The target is a GGDEF domain-containing protein from an unclassified Colwellia.

Target sequence: MNKTNNEISELKSKLSKAKQDAISDSLTGFLNRRGYEQKLTDIDIRETHSSLMIDIDHFKRINDNFGHLIGDKVIQKVALSIKNHISDIDIAVRYGGEEFMVIIVNKPINEAKNIAEQIRLTINNLKLKQKNSDNFLPQISVSIGIAETKHDKHWQDLIQRADKALYEAQLSGRNLTKTTV

Starting minibinder sequence: RRRRERYRRSGMTDAEVRERARRMRKVFLEHSRSLDPDATVREDVIPDPQMGGERDVLVVVFSDGFEAYFPVD

Co-folded model of the target and the binder:
């Protein structure tokens, strides 16, 4: 009776936690690569949306110079910067180790470009300091590619265009935002 | 003692800076505490040697003492 109800409650809690762990990145609190697909099923791709693909510039150097624990702190603060500039209906994803993807829901490319520039500038002006150190970490930047929906049948088509624009930003000197046009 | 002029990269008014800081603080505190329950956020002012004067920041402090300084403007 009461013991069985306690067991059911404990199992429900464990199931909810396991589901959250399966779809979310514990370092940033963003969705993981598997989790975003579930969230996107609730959004009509035929409406106007934009995607940002975001990558931390020279992240290997950060890990090489300061170690992976500090690299993880950088990732967390980049995620926080992204969170600051998007709304609760937007989809934020840790897409790779140093790579983020955002779906800006119901906003066209011009609005998404403004959001992307705010994110880039926030990160570029961010200062990070270790405990009891007088020295800040080196300046951090991101490159951002942006795309807008255009009769896409699959979210991957939108994301791939944003990824191509990201690659162009990286080739053009990094610390830049590029669109597909 | 006279305070140094604060840098305002965007040309924002003092009221706009305060409102932006309030919104940033809410986001930073809520998100940071979802990952680290002991995280805190404080307002601070740091020197801006490039532009001169001082710059308004929010400082997110984690339980391990790592500090992140976010300029408000």
């Amino acid at each position: 009776m009461n013991k069985t109800n306690n067991e059911i409650s404990e199992l429900k809690s464990k199931l909810s936690k396991a589901k959250q762990d399966a779809i979310s990145d514990s370092l940033t609190g963003f969705l993981n690569r598997r989790g975003y697909e579930q969230k996107l099923t609730d959004i009509d791709i035929r409406e106007t949306h934009s995607s940002l693909m975001i990558d931390i510039d020279h992240f290997k150097r950060i890990n090489d110079n300061f170690g992976h624990l500090i690299g993880d702190k950088v990732i967390q603060k980049v995620a926080l910067s992204i969170k600051n500039h998007i709304s609760d209906i937007d989809i934020a994803v840790r897409y790779g180790g140093e790579e983020f993807m955002v779906i800006i829901v119901n906003k066209p490319i011009n609005e998404a470009k403004n959001i992307a520039e705010q994110i880039r500038l926030t990160i570029n002006n961010l200062k990070l300091k270790q405990k009891n150190s007088d020295n800040f970490l080196p300046q951090i930047s991101v490159s951002i590619g942006i795309a807008e929906t255009k009769h896409d049948k699959h979210w991957q088509d939108l994301i791939q265009r944003a990824d191509k624009a990201l690659y162009e930003a990286q080739l053009s000197g990094r610390n830049l935002t590029k669109t597909t046009v | 003692r006279r305070r140094r002029e604060r840098y305002r990269r965007s040309g924002m008014t003092d009221a706009e800076v305060r409102e932006r800081a309030r919104r940033m603080r809410k986001v930073f505190l809520e998100h940071s505490r979802s990952l680290d329950p002991d995280a805190t956020v404080r307002e601070d002012v740091i020197p801006d040697p490039q532009m001169g004067g001082e710059r308004d920041v929010l400082v997110v402090v984690f339980s391990d003492g790592f500090e992140a300084y976010f300029p408000v403007d």

All structures and outcomes described here come from computation, and none has been measured in an experiment.

Q: With the starting design as the reference, what follows from changing Phe66 to His and Phe70 to Asn in the binder's third strand?

A: The mutant is predicted to bind far worse, and cannot be placed reliably on the target. In the reference, Phe66 nestles among target Ile70, Lys73, Lys77, Leu128, Lys129, Gln130 and Leu137, while Phe70 covers target Leu80, Thr122 and Leu126. Polar replacements probably suit these largely nonpolar surfaces poorly, though their separate effects are unknown.

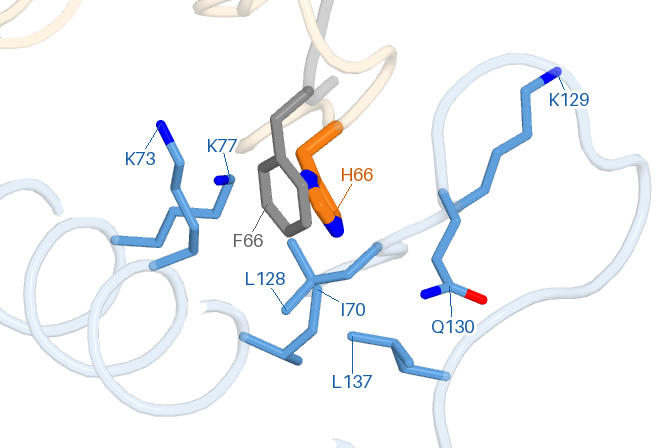
Phe66 to His among target residues including Ile70, Lys77 and Leu128, with the old side chain gray, the new one orange and the target's residues blue. Each close-up shows one of several predicted models, with close polar atoms joined by dashes; some don't hold up in repeat predictions, and the text doesn't count them.

Q: What does Arg55 to Lys do in the binder's second strand?

A: It is predicted to weaken binding greatly. Arginine only grazes target Asn125, whereas lysine brings its positive charge near target Lys127, so repulsion may contribute.

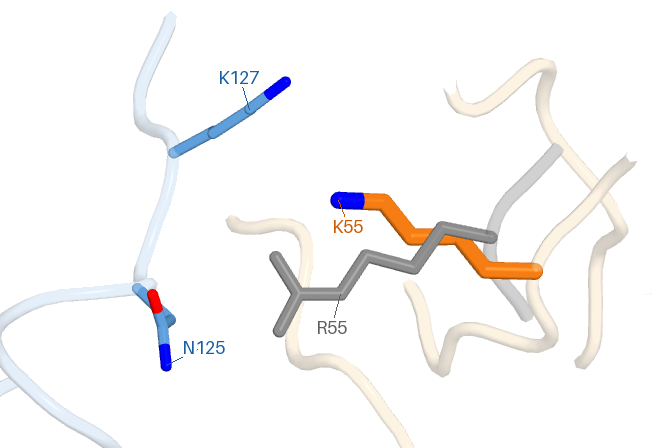
Arg55 to Lys, with target Asn125 and Lys127.

Q: How does the binder fare with Asp64 to Glu in a loop and Tyr69 to Phe in the third strand?

A: Predicted binding is sharply reduced, leaving the pose uncertain. Asp64 forms a salt bridge with target Lys73. Tyr69 hydrogen-bonds backbone to backbone with target Lys127 and rests against target Lys127, Lys129 and Phe136. Either the longer acid or the missing hydroxyl could be responsible.

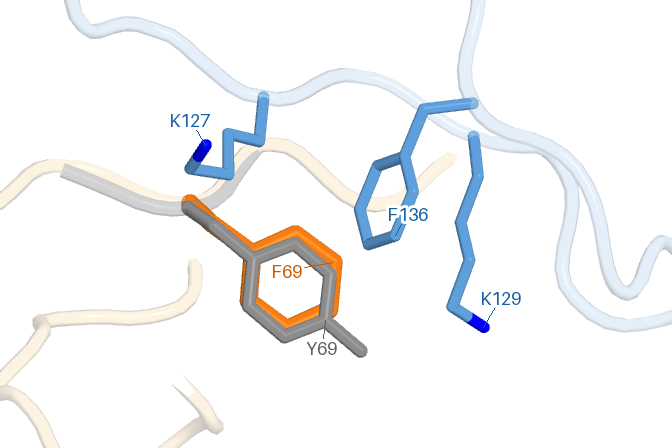
Tyr69 to Phe, with target Lys127, Lys129 and Phe136.

Q: What about Met51 to Glu in a binder loop, together with Arg55 to Tyr?

A: The modelled interaction gets much weaker. Position 51 makes no lasting target contact with either side chain. Tyr55 trades a faint touch on target Asn125 for a hydrogen bond to target Lys127, and binder Glu67 gains contact with target Lys131. These gains do not explain the decline.

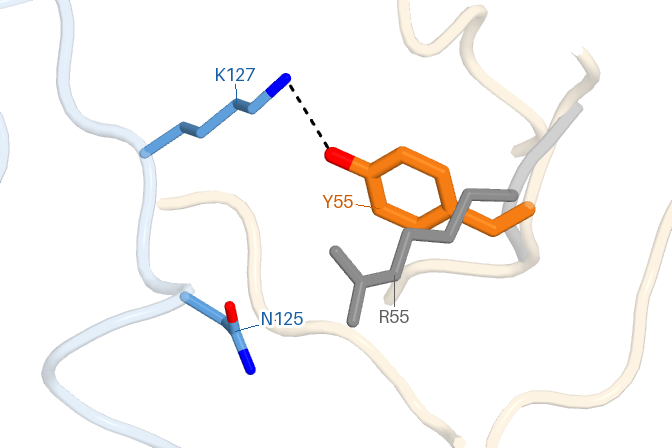
Arg55 to Tyr, with target Asn125 and Lys127.

Q: Suppose the binder takes Leu35 to Ala in its first helix, along with Tyr69 to Ala?

A: This mutant underperforms badly in silico, with no dependable pose. Leu35 lies against target Leu27 and Thr28, and Tyr69 against the target's strand and Phe136. Alanine can keep backbone hydrogen bonds, but is probably too small to cover these surfaces.

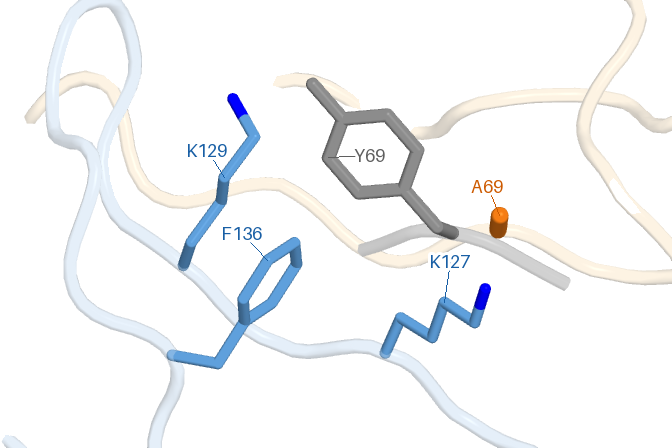
Tyr69 to Ala, with target Lys127, Lys129 and Phe136.

Q: What comes of Phe28 to Leu in the binder's first helix and Gly65 to Glu in its third strand?

A: Predicted binding falls steeply, and no trustworthy pose emerges. Phe28 sits on target Leu80 and Asn84, while Gly65 skims target Lys129 and Lys131. An acid might seem suited to those lysines, but losing glycine's backbone freedom, or the ring at 28, may cost more.

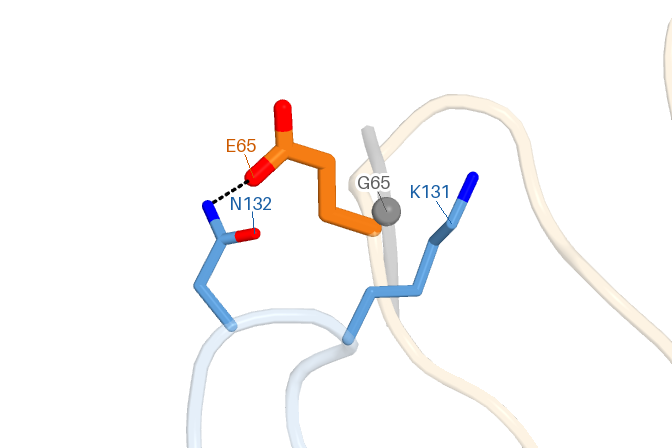
Gly65 to Glu, with target Lys131 and Asn132.

Q: What happens with Arg9 to Gln and Asp64 to Ser, both in binder loops?

A: The pair is predicted to weaken binding. Position 9 has no persistent target contact before or after. Ser64 merely brushes target Lys73 and Gln130, making the lost salt bridge a plausible cause.

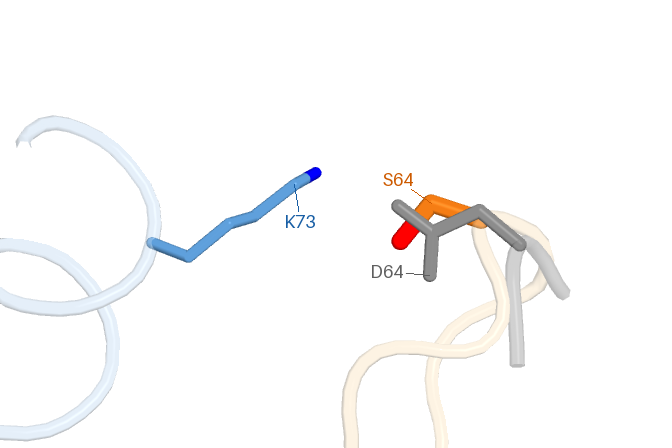
Asp64 to Ser, with target Lys73.

Q: And if Asp64 to Ser comes with Ala68 to Pro in the binder's third strand?

A: The mutant is predicted to bind much worse, and its placement is unresolved. Ala68 touches target Lys77 and sits between binder residues that hydrogen-bond to the target's backbone. Proline could distort that strand pairing, while serine gives up the charge facing target Lys73.

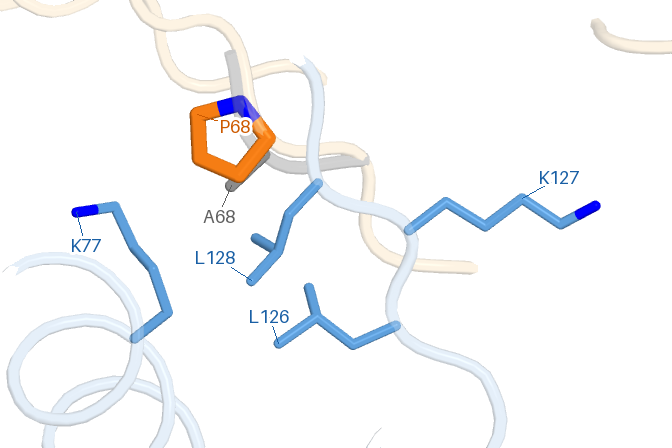
Ala68 to Pro, laid onto the earlier design's pose, with target Lys77, Leu126, Lys127 and Leu128.

Q: How do Arg20 to Lys and His31 to Ser play out in the binder's first helix?

A: The modelled interaction becomes far weaker, without a well-defined pose. Arg20 hardly reaches target His85, but His31 hydrogen-bonds to the backbone of target Thr28 and leans on target Phe30, Leu80 and Lys83. Serine is probably too short to do both jobs, although it is not tested alone.

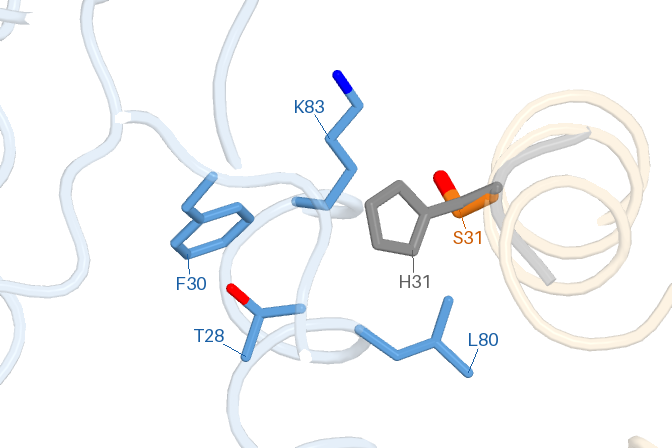
His31 to Ser, with target Thr28, Phe30, Leu80 and Lys83.

Q: What results from Ile46 to Val in the binder's first strand, combined with Asp64 to Ser?

A: Predicted binding is greatly reduced. The shorter valine loses isoleucine's contact with target Lys127, and Ser64 replaces the salt bridge with a backbone hydrogen bond involving target Gln130. Binder Phe70 gains target Lys77, while binder His31 loses target Lys83. The new contacts apparently fail to compensate.

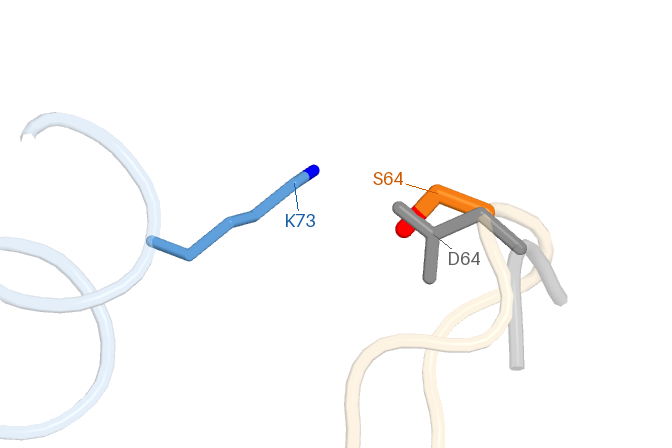
Asp64 to Ser, with target Lys73.

Q: What is the effect of Val61 to Thr in the binder's second strand?

A: It is predicted to strengthen binding, and this mutant becomes the reference. Neither residue holds a contact with the target, so the interface offers no explanation. Threonine keeps the branched shape that strands favor and adds a hydroxyl, which may suit the binder's own fold.

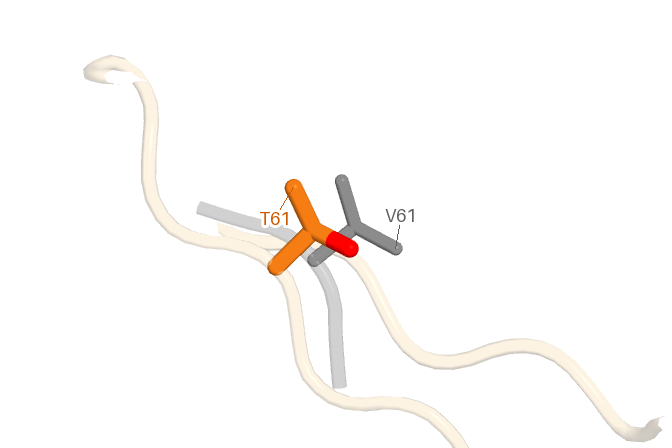
Val61 to Thr, with no target residue close enough to be drawn.

Q: With Thr61 in place, what do Met24 to Phe in the binder's first helix and Glu67 to Ile in its third strand bring?

A: The mutant underperforms in silico. Phe24 settles on target Asn84 and His85, where methionine only grazed Asn84, and binder Arg20 and Arg23 gain hydrogen bonds. Ile67 keeps the backbone bond to target Lys129 and lies against target Lys129 and Lys131, but removes a negative charge near them. Meanwhile, binder Phe28, Val60 and Phe66 lose target Asn84, Leu80 and Lys77 respectively, which may outweigh the gains.

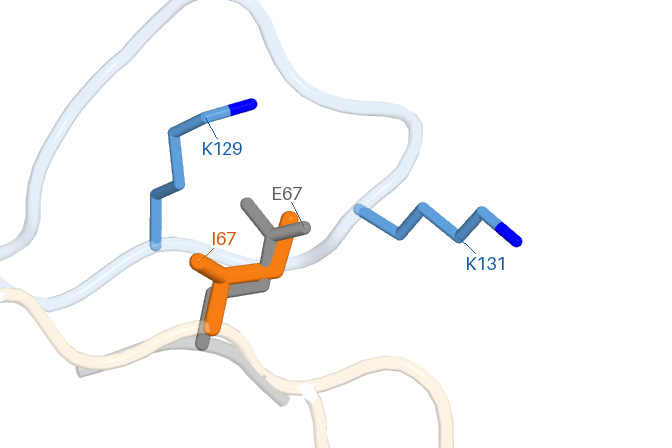
Glu67 to Ile, with target Lys129 and Lys131.

Q: How does the binder respond to Leu35 to Ser with Glu67 to Tyr?

A: Its modelled interaction gets much weaker. Ser35 lets go of target Leu27 and Thr28. Tyr67 retains the backbone bond and reaches target Lys131, again without glutamate's charge. Despite gains elsewhere, binder Phe28, Val60 and Phe66 lose the same contacts as in the previous mutant, suggesting a similar shift in fit.

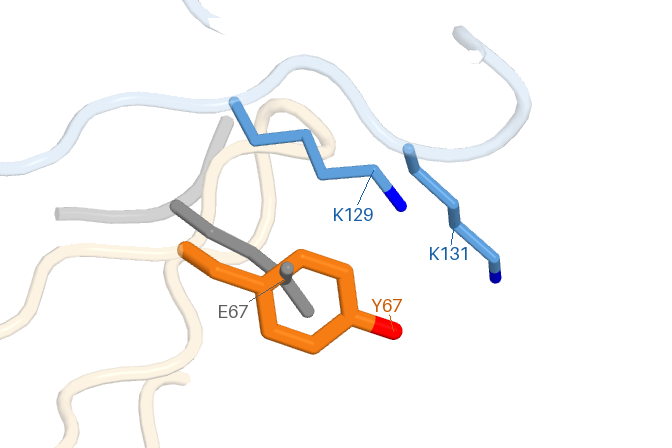
Glu67 to Tyr, with target Lys129 and Lys131.

Q: What does the binder's Arg55 to Tyr do as the only substitution in the reference?

A: Predicted binding is reduced. Light contact with target Asn125 gives way to light contact with target Lys127. Arginine fares better than both lysine and tyrosine, for reasons these sparse contacts leave unclear.

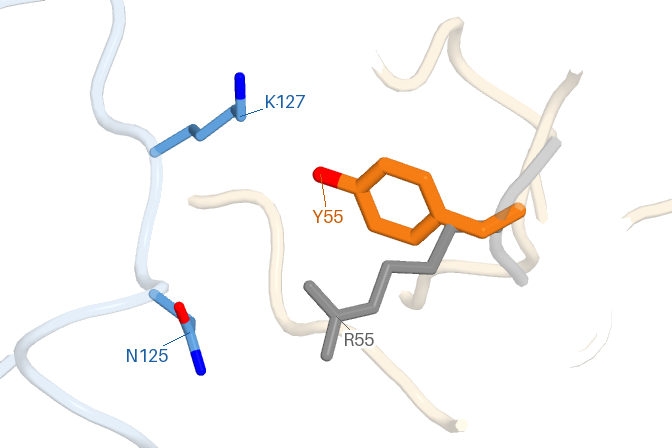
Arg55 to Tyr, with target Asn125 and Lys127.

Q: What if the binder carries Leu35 to Phe and Gly65 to Ser?

A: It is predicted to bind far worse. Phe35 keeps target Thr28 but exchanges target Leu27 for Gln76. Ser65 preserves the backbone hydrogen bond that glycine makes with target Lys131 in this reference. A poorly fitting ring or a less flexible backbone could be the cause.

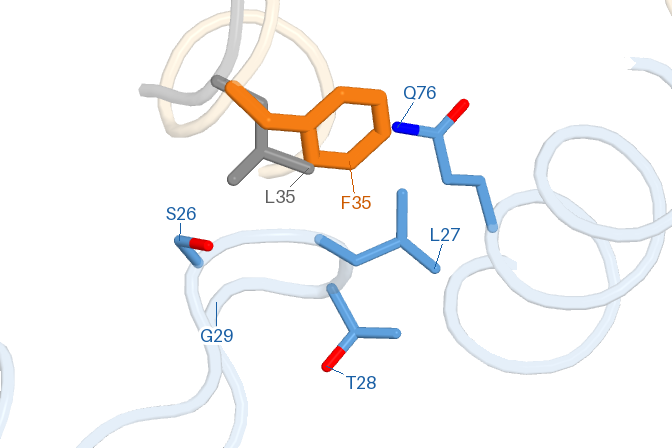
Leu35 to Phe, with target Ser26, Leu27, Thr28, Gly29 and Gln76.

Q: Where does Pro71 to Ile, in the binder's third strand, lead?

A: Predicted binding drops sharply. Both residues contact target Asn125, yet further along the strand binder Phe66 loses target Lys77, Leu128 and Leu137. Proline's rigidity may hold the whole strand in position.

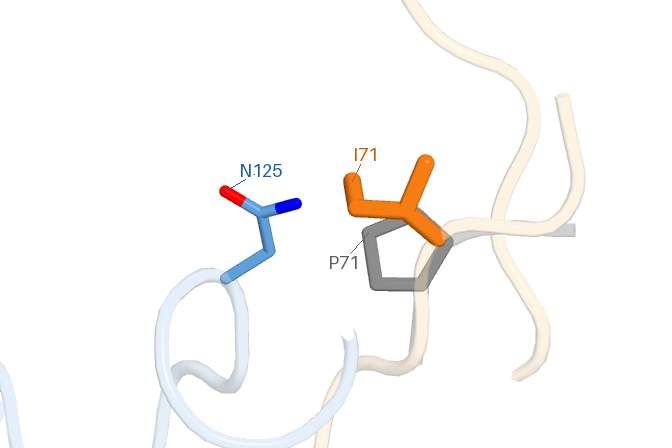
Pro71 to Ile, with target Asn125.

Q: What follows from Tyr7 to Arg in a binder loop and Phe62 to Ala in the second strand?

A: The mutant outperforms the reference by a wide margin in silico and replaces it. Position 7 has no stable target contact either way. Phe62 rested on target Lys77, whereas Ala62 just brushes target Lys73. Binder Gly65 also loses its backbone bond to target Lys131, and binder Tyr69 its contact with target Lys129. These losses do not explain the gain; relief of crowding is possible, but neither substitution can be credited alone.

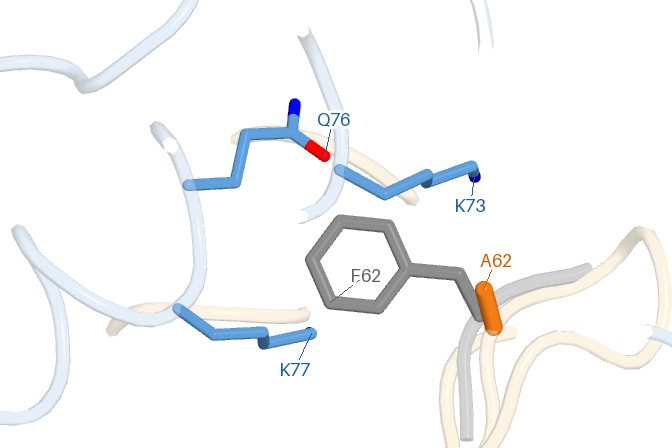
Phe62 to Ala, with target Lys73, Gln76 and Lys77.

Q: Carrying Arg7, Thr61 and Ala62, how does the binder take Phe28 to Tyr with Asp64 to Ser?

A: The combination is predicted to weaken binding. Tyr28 keeps the contacts with target Leu80 and Asn84, but Ser64 only skims target Lys73 and Lys131. Binder Tyr69 regains target Lys129, while binder Phe70 loses target Thr122. The missing salt bridge is again a suspect, though never isolated.

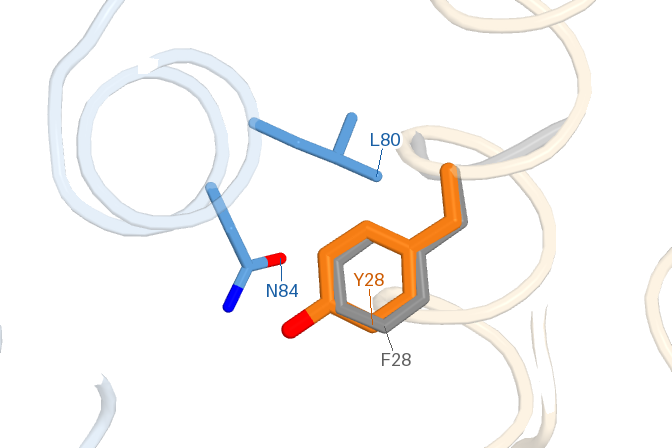
Phe28 to Tyr, with target Leu80 and Asn84.

The best design overall carries Tyr7 to Arg, Val61 to Thr and Phe62 to Ala. It is predicted to bind far better than the start, with a confidently modelled interface.

Final sequence: RRRRERRRRSGMTDAEVRERARRMRKVFLEHSRSLDPDATVREDVIPDPQMGGERDVLVVTASDGFEAYFPVD

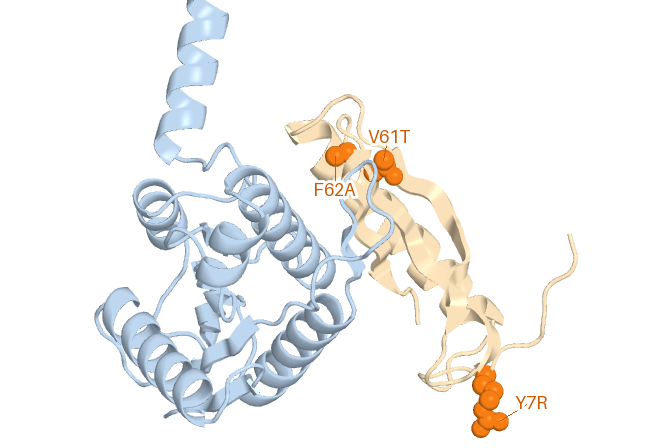
The final complex, with the target pale blue, the binder pale orange and side chains that differ from the start as orange spheres.

Against this target, the predictions favor a binder strand whose backbone pairs with target Lys127 and Lys129 through positions 69 and 67. That strand carries aromatic rings at 66, 69 and 70, alanine at 68 and a rigid proline at 71. Beside it, the binder's helix offers Val27 to target Lys83, Phe28 to target Leu80 and Asn84, a hydrogen-bonding His31 to target Thr28, and a medium-sized nonpolar Leu35 to the same loop.

The predictions also favor the binder's short acid, Asp64, facing target Lys73, and keeping binder Ile46, Arg55, Gly65 and Glu67, though most of these preferences rest on paired substitutions. They disfavor shrinking the nonpolar anchors or making them polar, putting proline mid-strand, and adding bulk merely to gain contacts. The predicted gains come instead at the margins of the interface or away from it, with binder Thr61 and with Arg7 and Ala62 together.